Engineer: The target is a phosphoesterase from the Asgard group.

Target sequence: MTFKIFIAGDLHIPSRATMLHPKFQAILQDETWDFIVLTGDLTTTKVLKSFQKFLSDSNHLIACRGNMDKLSLPLRPTFNVEGLLFGVFHGTGIYPRGDISQLKAIAREMKVKVLCTGHSHQTFVHKDEEHLILNPGTATGASGGSSWTVDTAVMILSVTSHTKINSYELTLDWYQISPKGKLSCTTKGFQL

Starting nanobody, numbered sequentially like the target: DVQLVESGGGLVQPGGSLRLSCAASESISSYSSMAWYRQGPGEQRELVAVIFRSGIIVYADSVKGRFTISRDNAKNMVYLLMSNLRPEDTAVYYCNRRNYGPWGQGTQVTVSS

Predicted starting complex, target first:
């Protein structure tokens, strides 16, 4: 059984951007998602609710509170996909931003296998024996500051459960927009 | 379960062209996106091209300008027109609803002199 998860973060709408990049909006609108994960810094209830219409189940909109959010959102929500445990944590308080050792400690504390994070506005994918940690960058291209390099990106994670052998096949497609507006995709596979 | 059947592969010389076809057992007009993947010997399956229902198309960098993905919803078909083929394009080609299982048997493309 395969589940599709749309992962985005660091939107900063309306303060730093007006909307998702149009190509990401088109990708979002082309599917009904099993889960949508928002890794924080949205930053309004209107933005949060705008994702609900793309879900098959409104309870599968999982959003964490980022440092710029003024909504009442959980700091470290968790969910599962057929027993595979996921956590969402913005990354507030991690120094340097994106530090893997600190993020692994958070994932361990949350008792999750997969951690979706944000805050750095830069994509990364980390896999080791214990954890898969994902940062989708910024879906709007919002800066973290004037000298800060960002990755304008979203991630799509496909989770295929093999319940007979209690294993999961994951495929990560992440889409990036270059400074010139060119859309590209990178694919990685993981076995858990 | 939807079934996707790939066809149109074969042996072709470098610089040649092939048109791959993907037949769906159900209407693909209800699908958000359709994709072609390929897998070389001992390699992981990699994305070649995606066509979204909106008409947005994404290609892997290795095939840009040489391959064209298209869909015909009335015929429940997805196509991959491959031009200027190179030996490194040798692989089994799969069509899929962008990593939805199950995968079909694929169609073999071999580019060699």
């Amino acid at each position: 059984m395969t589940f599709k998860i749309f992962i985005a973060g660091d939107l900063h709408i309306p303060s730093r951007a007006t909307m998702l990049h149009p190509k990401f909006q088109a990708i979002l609108q082309d599917e009904t998602w099993d889960f949508i994960v928002l890794t924080g810094d949205l930053t309004t209830t209107k933005v949060l609710k705008s994702f609900q219409k793309f879900l098959s189940d409104s309870n599968h909109l999982i959003a964490c509170r980022g440092n710029m959010d003024k909504l009442s959102l959980p700091l470290r929500p968790t969910f599962n996909v057929e027993g595979l445990l996921f956590g969402v944590f913005h990354g507030t308080g991690i120094y340097p931003r994106g530090d893997i050792s600190q993020l692994k400690a958070i994932a361990r504390e949350m008792k999750v296998k997969v951690l979706c994070t944000g805050h750095s506005h830069q994509t990364f994918v980390h896999k080791d024996e214990e954890h898969l940690i994902l940062n989708p960058g910024t879906a709007t291209g919002a800066s973290g500051g004037s000298s800060w390099t960002v990755d304008t990106a979203v991630m799509i994670l496909s989770v295929t459960s093999h319940t007979k052998i209690n294993s999961y096949e994951l495929t990560l497609d992440w889409y990036q927009i270059s400074p010139k507006g060119k859309l590209s995709c990178t694919t990685k596979g993981f076995q858990l | 379960d939807v079934q996707l059947v790939e066809s149109g592969g074969g042996l072709v010389q470098p610089g040649g062209s092939l048109r791959l076809s993907c037949a769906a057992s159900e209407s693909i007009s209800s699908y958000s996106s359709m994709a072609w993947y390929r897998q070389g010997p001992g390699e992981q399956r990699e994305l070649v091209a995606v066509i979204f229902r909106s008409g947005i198309i994404v290609y892997a960098d290795s095939v840009k300008g040489r391959f064209t993905i298209s869909r015909d919803n009335a015929k429940n078909m997805v196509y991959l027109l491959m031009s200027n083929l190179r030996p490194e394009d040798t692989a089994v080609y799969y069509c899929n609803r962008r990593n939805y299982g199950p995968w079909g048997q694929g169609t073999q493309v071999t580019v060699s002199s």

Analyst: Every structure and outcome here is predicted; none is measured.

Engineer: True or false: the binder mutant I56T/N99P is predicted to bind less tightly than its parent, the starting design.

Analyst: True, so it is dropped. I56 rests against target A26, while N99 contacts target S158 and T171 and hydrogen-bonds to D173. The mutant cannot be placed reliably, and neither mutation can be blamed alone.

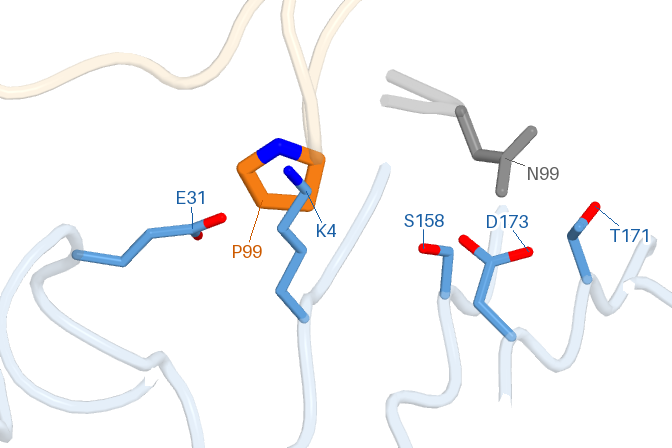
N99P overlaid on the parent's pose, with the old side chain gray, the new one orange, and target residues including S158, T171 and D173 blue. Each close-up shows one of several predicted models, with close polar atoms joined by dashes; the discussion ignores those that don't recur across predictions.

Engineer: How does binding shift, if at all, with N99G?

Analyst: Predicted binding hardly shifts, and the parent stays. Glycine loses the hydrogen bond to target D173 and only grazes the nearby strands, suggesting that the asparagine side chain is dispensable.

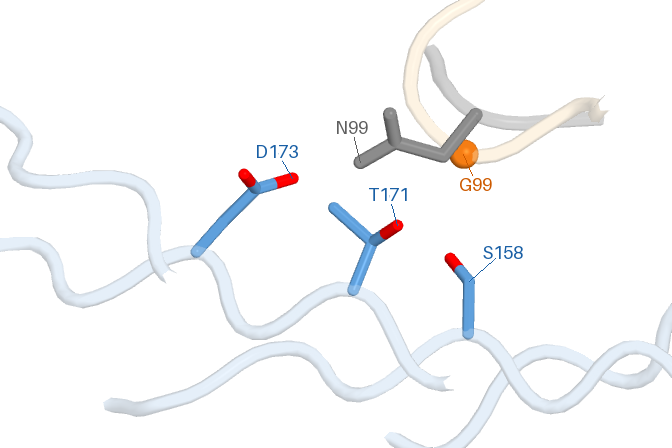
N99G beside target S158, T171 and D173.

Engineer: Should I expect F52Y to boost binding?

Analyst: No, expect a decline. F52, in CDR2, lies against target I27, D30 and Y175. An added hydroxyl may fit poorly there, though the mutant has no dependable pose to show it.

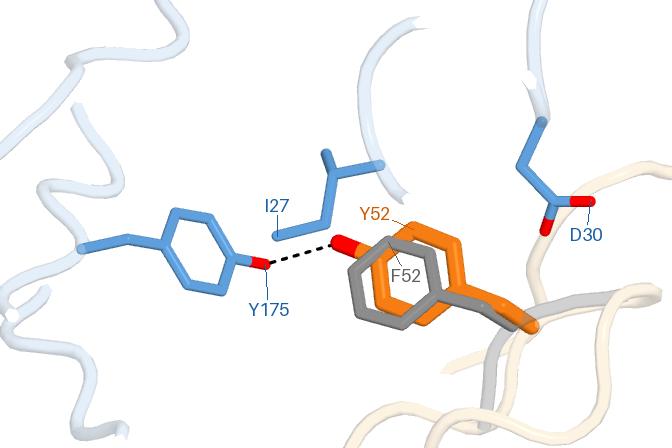
F52Y beside target I27, D30 and Y175.

Engineer: How does I56L/Y100R fare compared with the parent?

Analyst: It is predicted to fare better and becomes the parent. Position 56 trades target A26 for K23 and L183. In CDR3, tyrosine lay against target T2 and K4; arginine keeps K4, forms salt bridges with E31 and D34, and hydrogen-bonds to the T32 backbone. Pairing with those acids plausibly helps, but either mutation could be responsible.

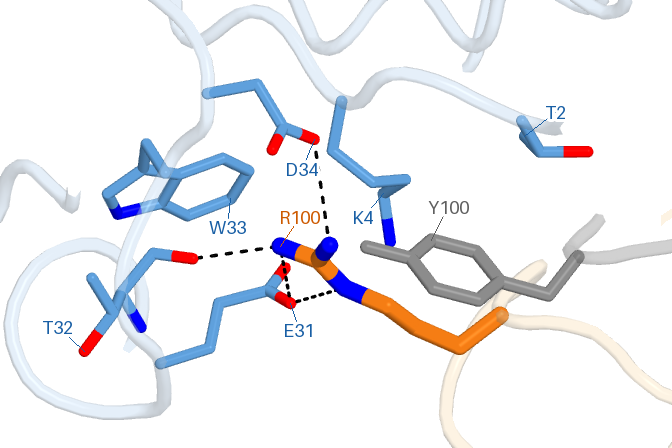
Y100R beside target K4, E31, T32 and D34.

Engineer: Describe the change in predicted affinity from L56E/V58N.

Analyst: Predicted affinity falls sharply, and no reliable pose emerges. Both parent residues touch target L183, and V58 also meets Y175, S184 and C185. Polar replacements probably suit this largely hydrophobic patch poorly.

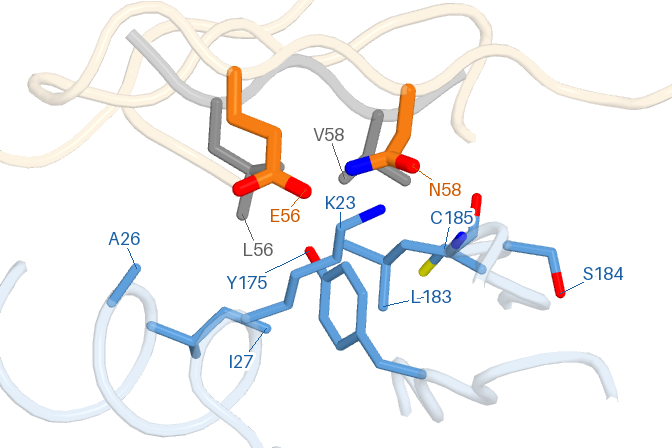
L56E/V58N beside target K23, Y175, L183 and C185.

Engineer: True or false: N99G, on this parent, weakens predicted binding.

Analyst: False; it is roughly equal, so N99 stays. Here asparagine only brushes target T2, S158 and T171, and glycine brushes T2, so there seems little to lose.

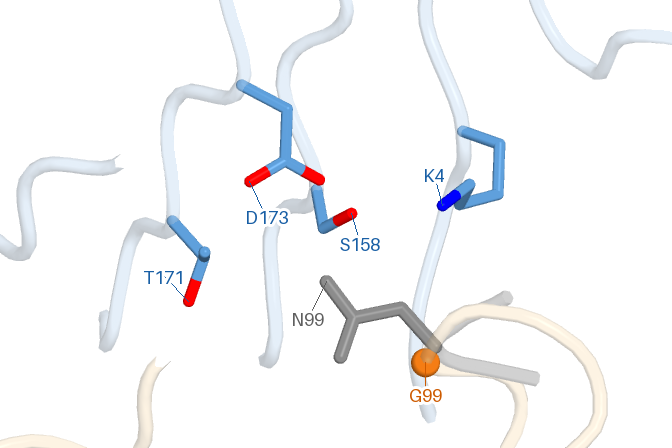
N99G beside target K4, S158, T171 and D173.

Engineer: Does binding shift with R98D?

Analyst: Not appreciably in the prediction, so R98 stays. Aspartate turns a like-charge encounter with target K4 into a salt bridge, but gives up bridges to D30 and E31 and sits near the acidic D173. These effects may cancel. The backbone hydrogen bond to K4 persists.

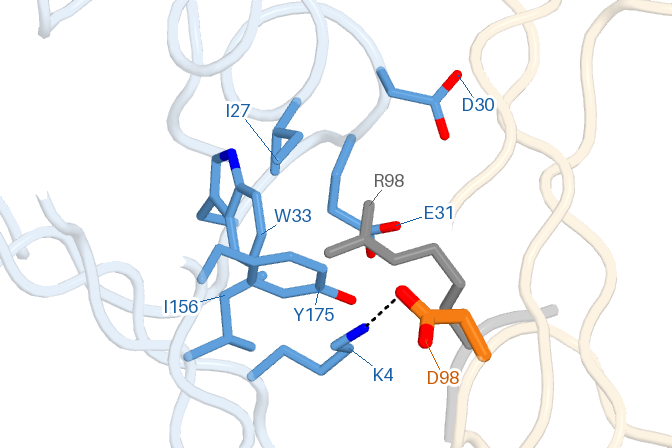
R98D beside target K4, D30 and E31.

Engineer: Should I expect a boost from R53H/L56D/R100K?

Analyst: No, expect a steep decline. In the parent, R53 hydrogen-bonds to target Q29 and D30, L56 contacts target K23 and L183, and R100 pairs with target E31 and D34. The mutant's placement is uncertain. An acid at 56 is again a suspect, but is not isolated.

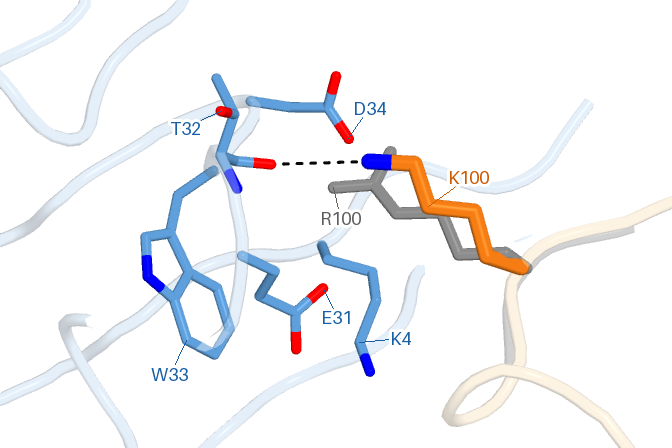
R100K beside target K4, E31, T32 and D34.

Engineer: How does V58A fare?

Analyst: Far better in the prediction, and it becomes the parent. Alanine keeps valine's contacts with target Y175 and L183 while shedding S184 and C185. Binder Y59 gains a backbone-to-backbone hydrogen bond with target C185, binder L47 a backbone hydrogen bond to target T187, and binder V50 a contact with target Y175. The smaller side chain probably lets the nanobody settle closer to that strand, outweighing R100's lost bridge to target D34.

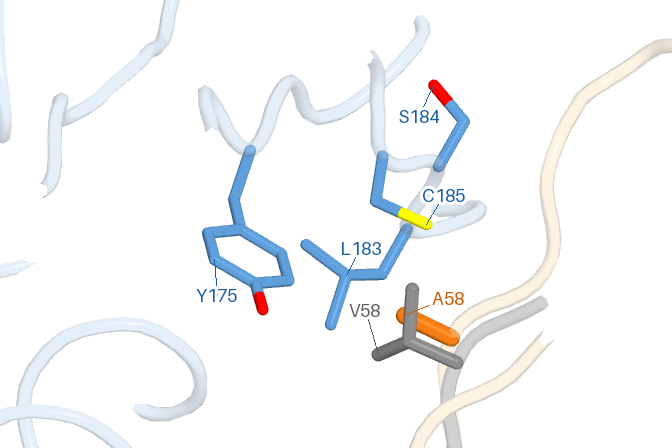
V58A beside target Y175, L183, S184 and C185.

Engineer: Describe what Y59F does to predicted affinity.

Analyst: It holds steady, and Y59 stays. Either residue bonds to target C185 through its backbone, which needs no side-chain hydroxyl.

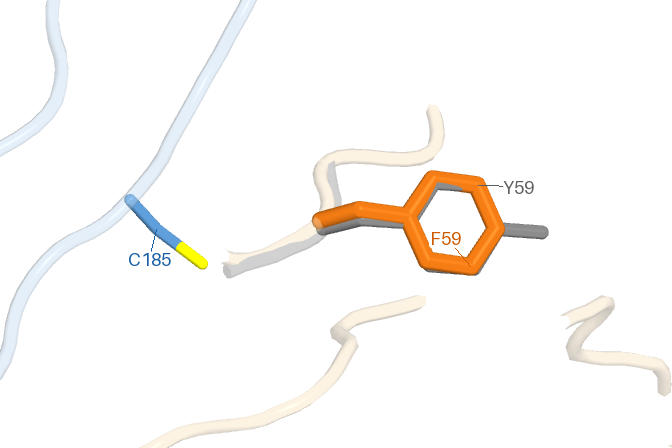
Y59F beside target C185.

Engineer: True or false: F52Y/L56F is predicted to bind less tightly than the parent.

Analyst: True, much less tightly, with no trustworthy pose. F52 and L56 both lean on I27 in a target helix, so enlarging them may crowd it. F52Y was already unfavorable alone; the share due to L56F is unknown.

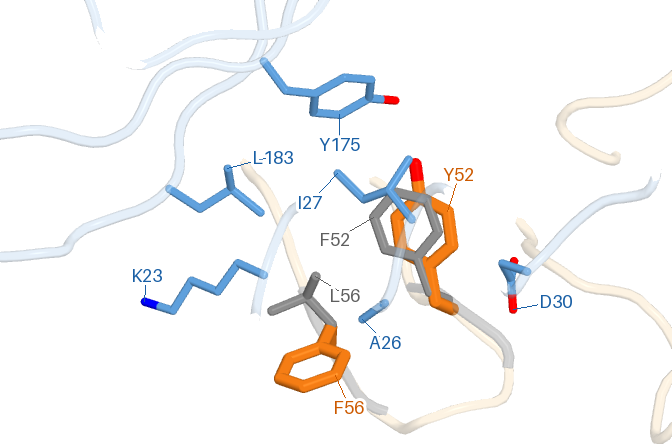
F52Y/L56F overlaid on the parent's pose, beside target K23, I27, D30, Y175 and L183.

Engineer: Which way, if any, does binding shift with I57Y?

Analyst: Predicted binding shifts downward. Both side chains at this CDR2 position only skim target L183, so the contacts don't explain the loss.

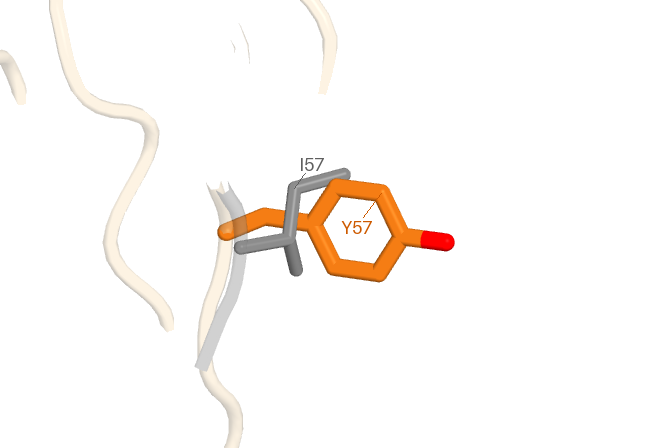
I57Y, with no target residue near enough to be drawn.

Engineer: Should I expect S33A/R98Q/N99G to boost binding?

Analyst: Yes, a boost is predicted, and this becomes the parent. A33, in CDR1, keeps serine's backbone hydrogen bond to target D30. Q98 loses arginine's bridge to target E31 but removes the like charge near K4, hydrogen-bonds to K4 and Y175, and adds a backbone bond to S158. G99 gives up a hydrogen bond to target D173, while binder Y37 gains one. Glutamine's bonds are a plausible contributor, but no mutant isolates them.

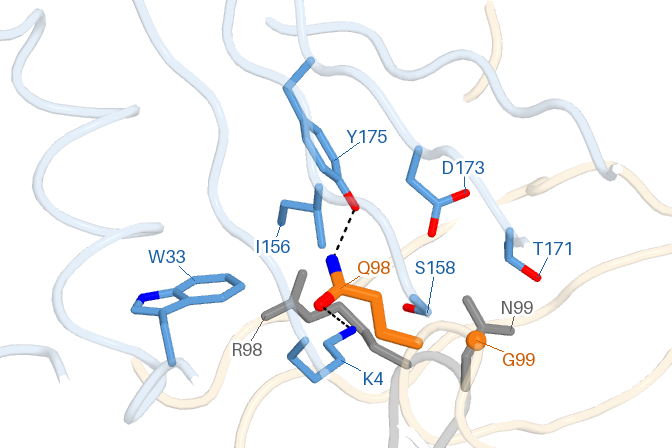
R98Q/N99G beside target K4, S158, D173 and Y175.

Engineer: How does the reversion R100Y fare against this parent?

Analyst: It is predicted to fare worse. Tyrosine still contacts target T2 and K4 but cannot form the salt bridge to E31, and binder R45 loses its bridge to target E169. Arginine's charge pairing appears worth the cost of sitting near K4.

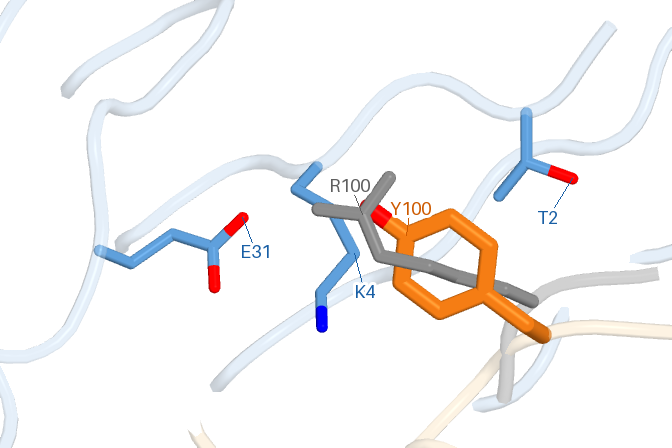
R100Y beside target T2, K4 and E31.

Engineer: Describe the change in predicted affinity with G101L.

Analyst: It stays about level, so the parent is unchanged. Leucine keeps glycine's backbone hydrogen bond to target T2 and reaches T160, while binder Y37 loses its packing against target D173, perhaps offsetting the gain.

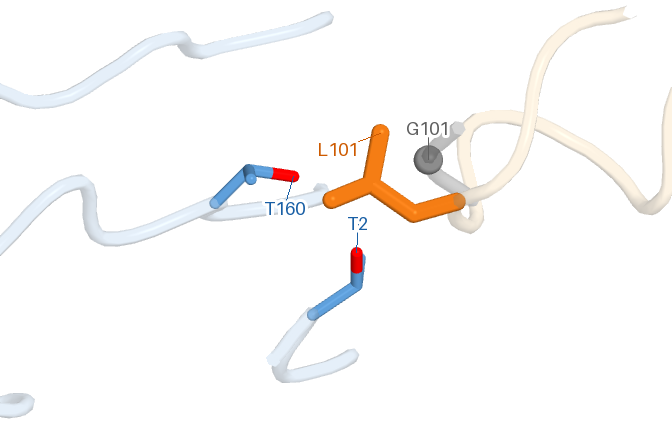
G101L beside target T2 and T160.

Engineer: True or false: G101A is predicted to bind less tightly than the parent.

Analyst: False; predicted binding is tighter, and the mutation is kept. Alanine also holds target T2 and reaches T160, but Y37's packing survives and binder Q44 gains contact with target G189. A methyl group may fill the space without disturbing the rest of the interface.

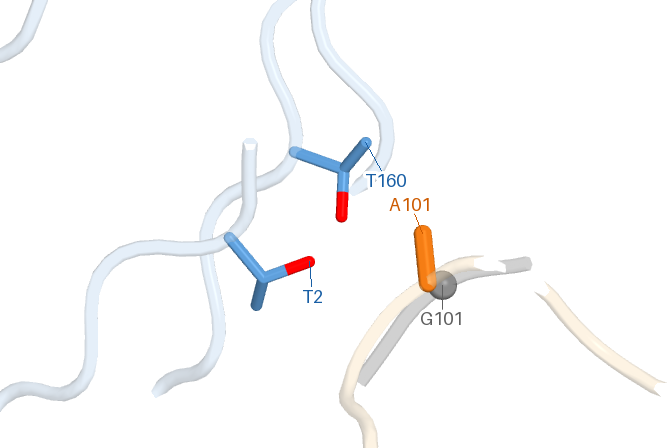
G101A beside target T2 and T160.

Engineer: Which design is best overall?

Analyst: The one carrying S33A/I56L/V58A/R98Q/N99G/Y100R/G101A. It is predicted to be far better than the start, with a confidently modelled interface.

Final sequence: DVQLVESGGGLVQPGGSLRLSCAASESISSYSAMAWYRQGPGEQRELVAVIFRSGLIAYADSVKGRFTISRDNAKNMVYLLMSNLRPEDTAVYYCNRQGRAPWGQGTQVTVSS

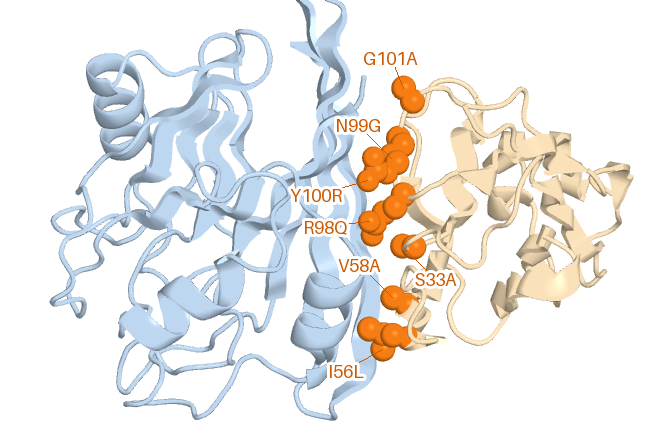
The final complex, with the target pale blue, the binder pale orange, and side chains that differ from the start as orange spheres.

Engineer: What does this target want from a binder?

Analyst: The predictions favor closely fitted hydrophobic CDR2 side chains over target I27, Y175 and L183: phenylalanine at 52, leucine at 56 and especially a small alanine at 58. Backbone hydrogen bonds join binder 59 to target C185, and binder 33 and 53 to target D30. The framework takes part too, with Y37, R45 and L47 meeting target D173, E169 and T187, respectively.

In CDR3, they favor arginine at 100 to pair with target E31, and alanine at 101 against target T160. Neutral glutamine at 98 appears to suit target K4, though its evidence is shared with other mutations. Position 99 tolerates glycine, and 59 needs no hydroxyl.

They disfavor tyrosine at binder 52, 57 or 100. Polar or aromatic residues at 56, asparagine at 58 and proline at 99 also look risky, though each appears only in combined mutants.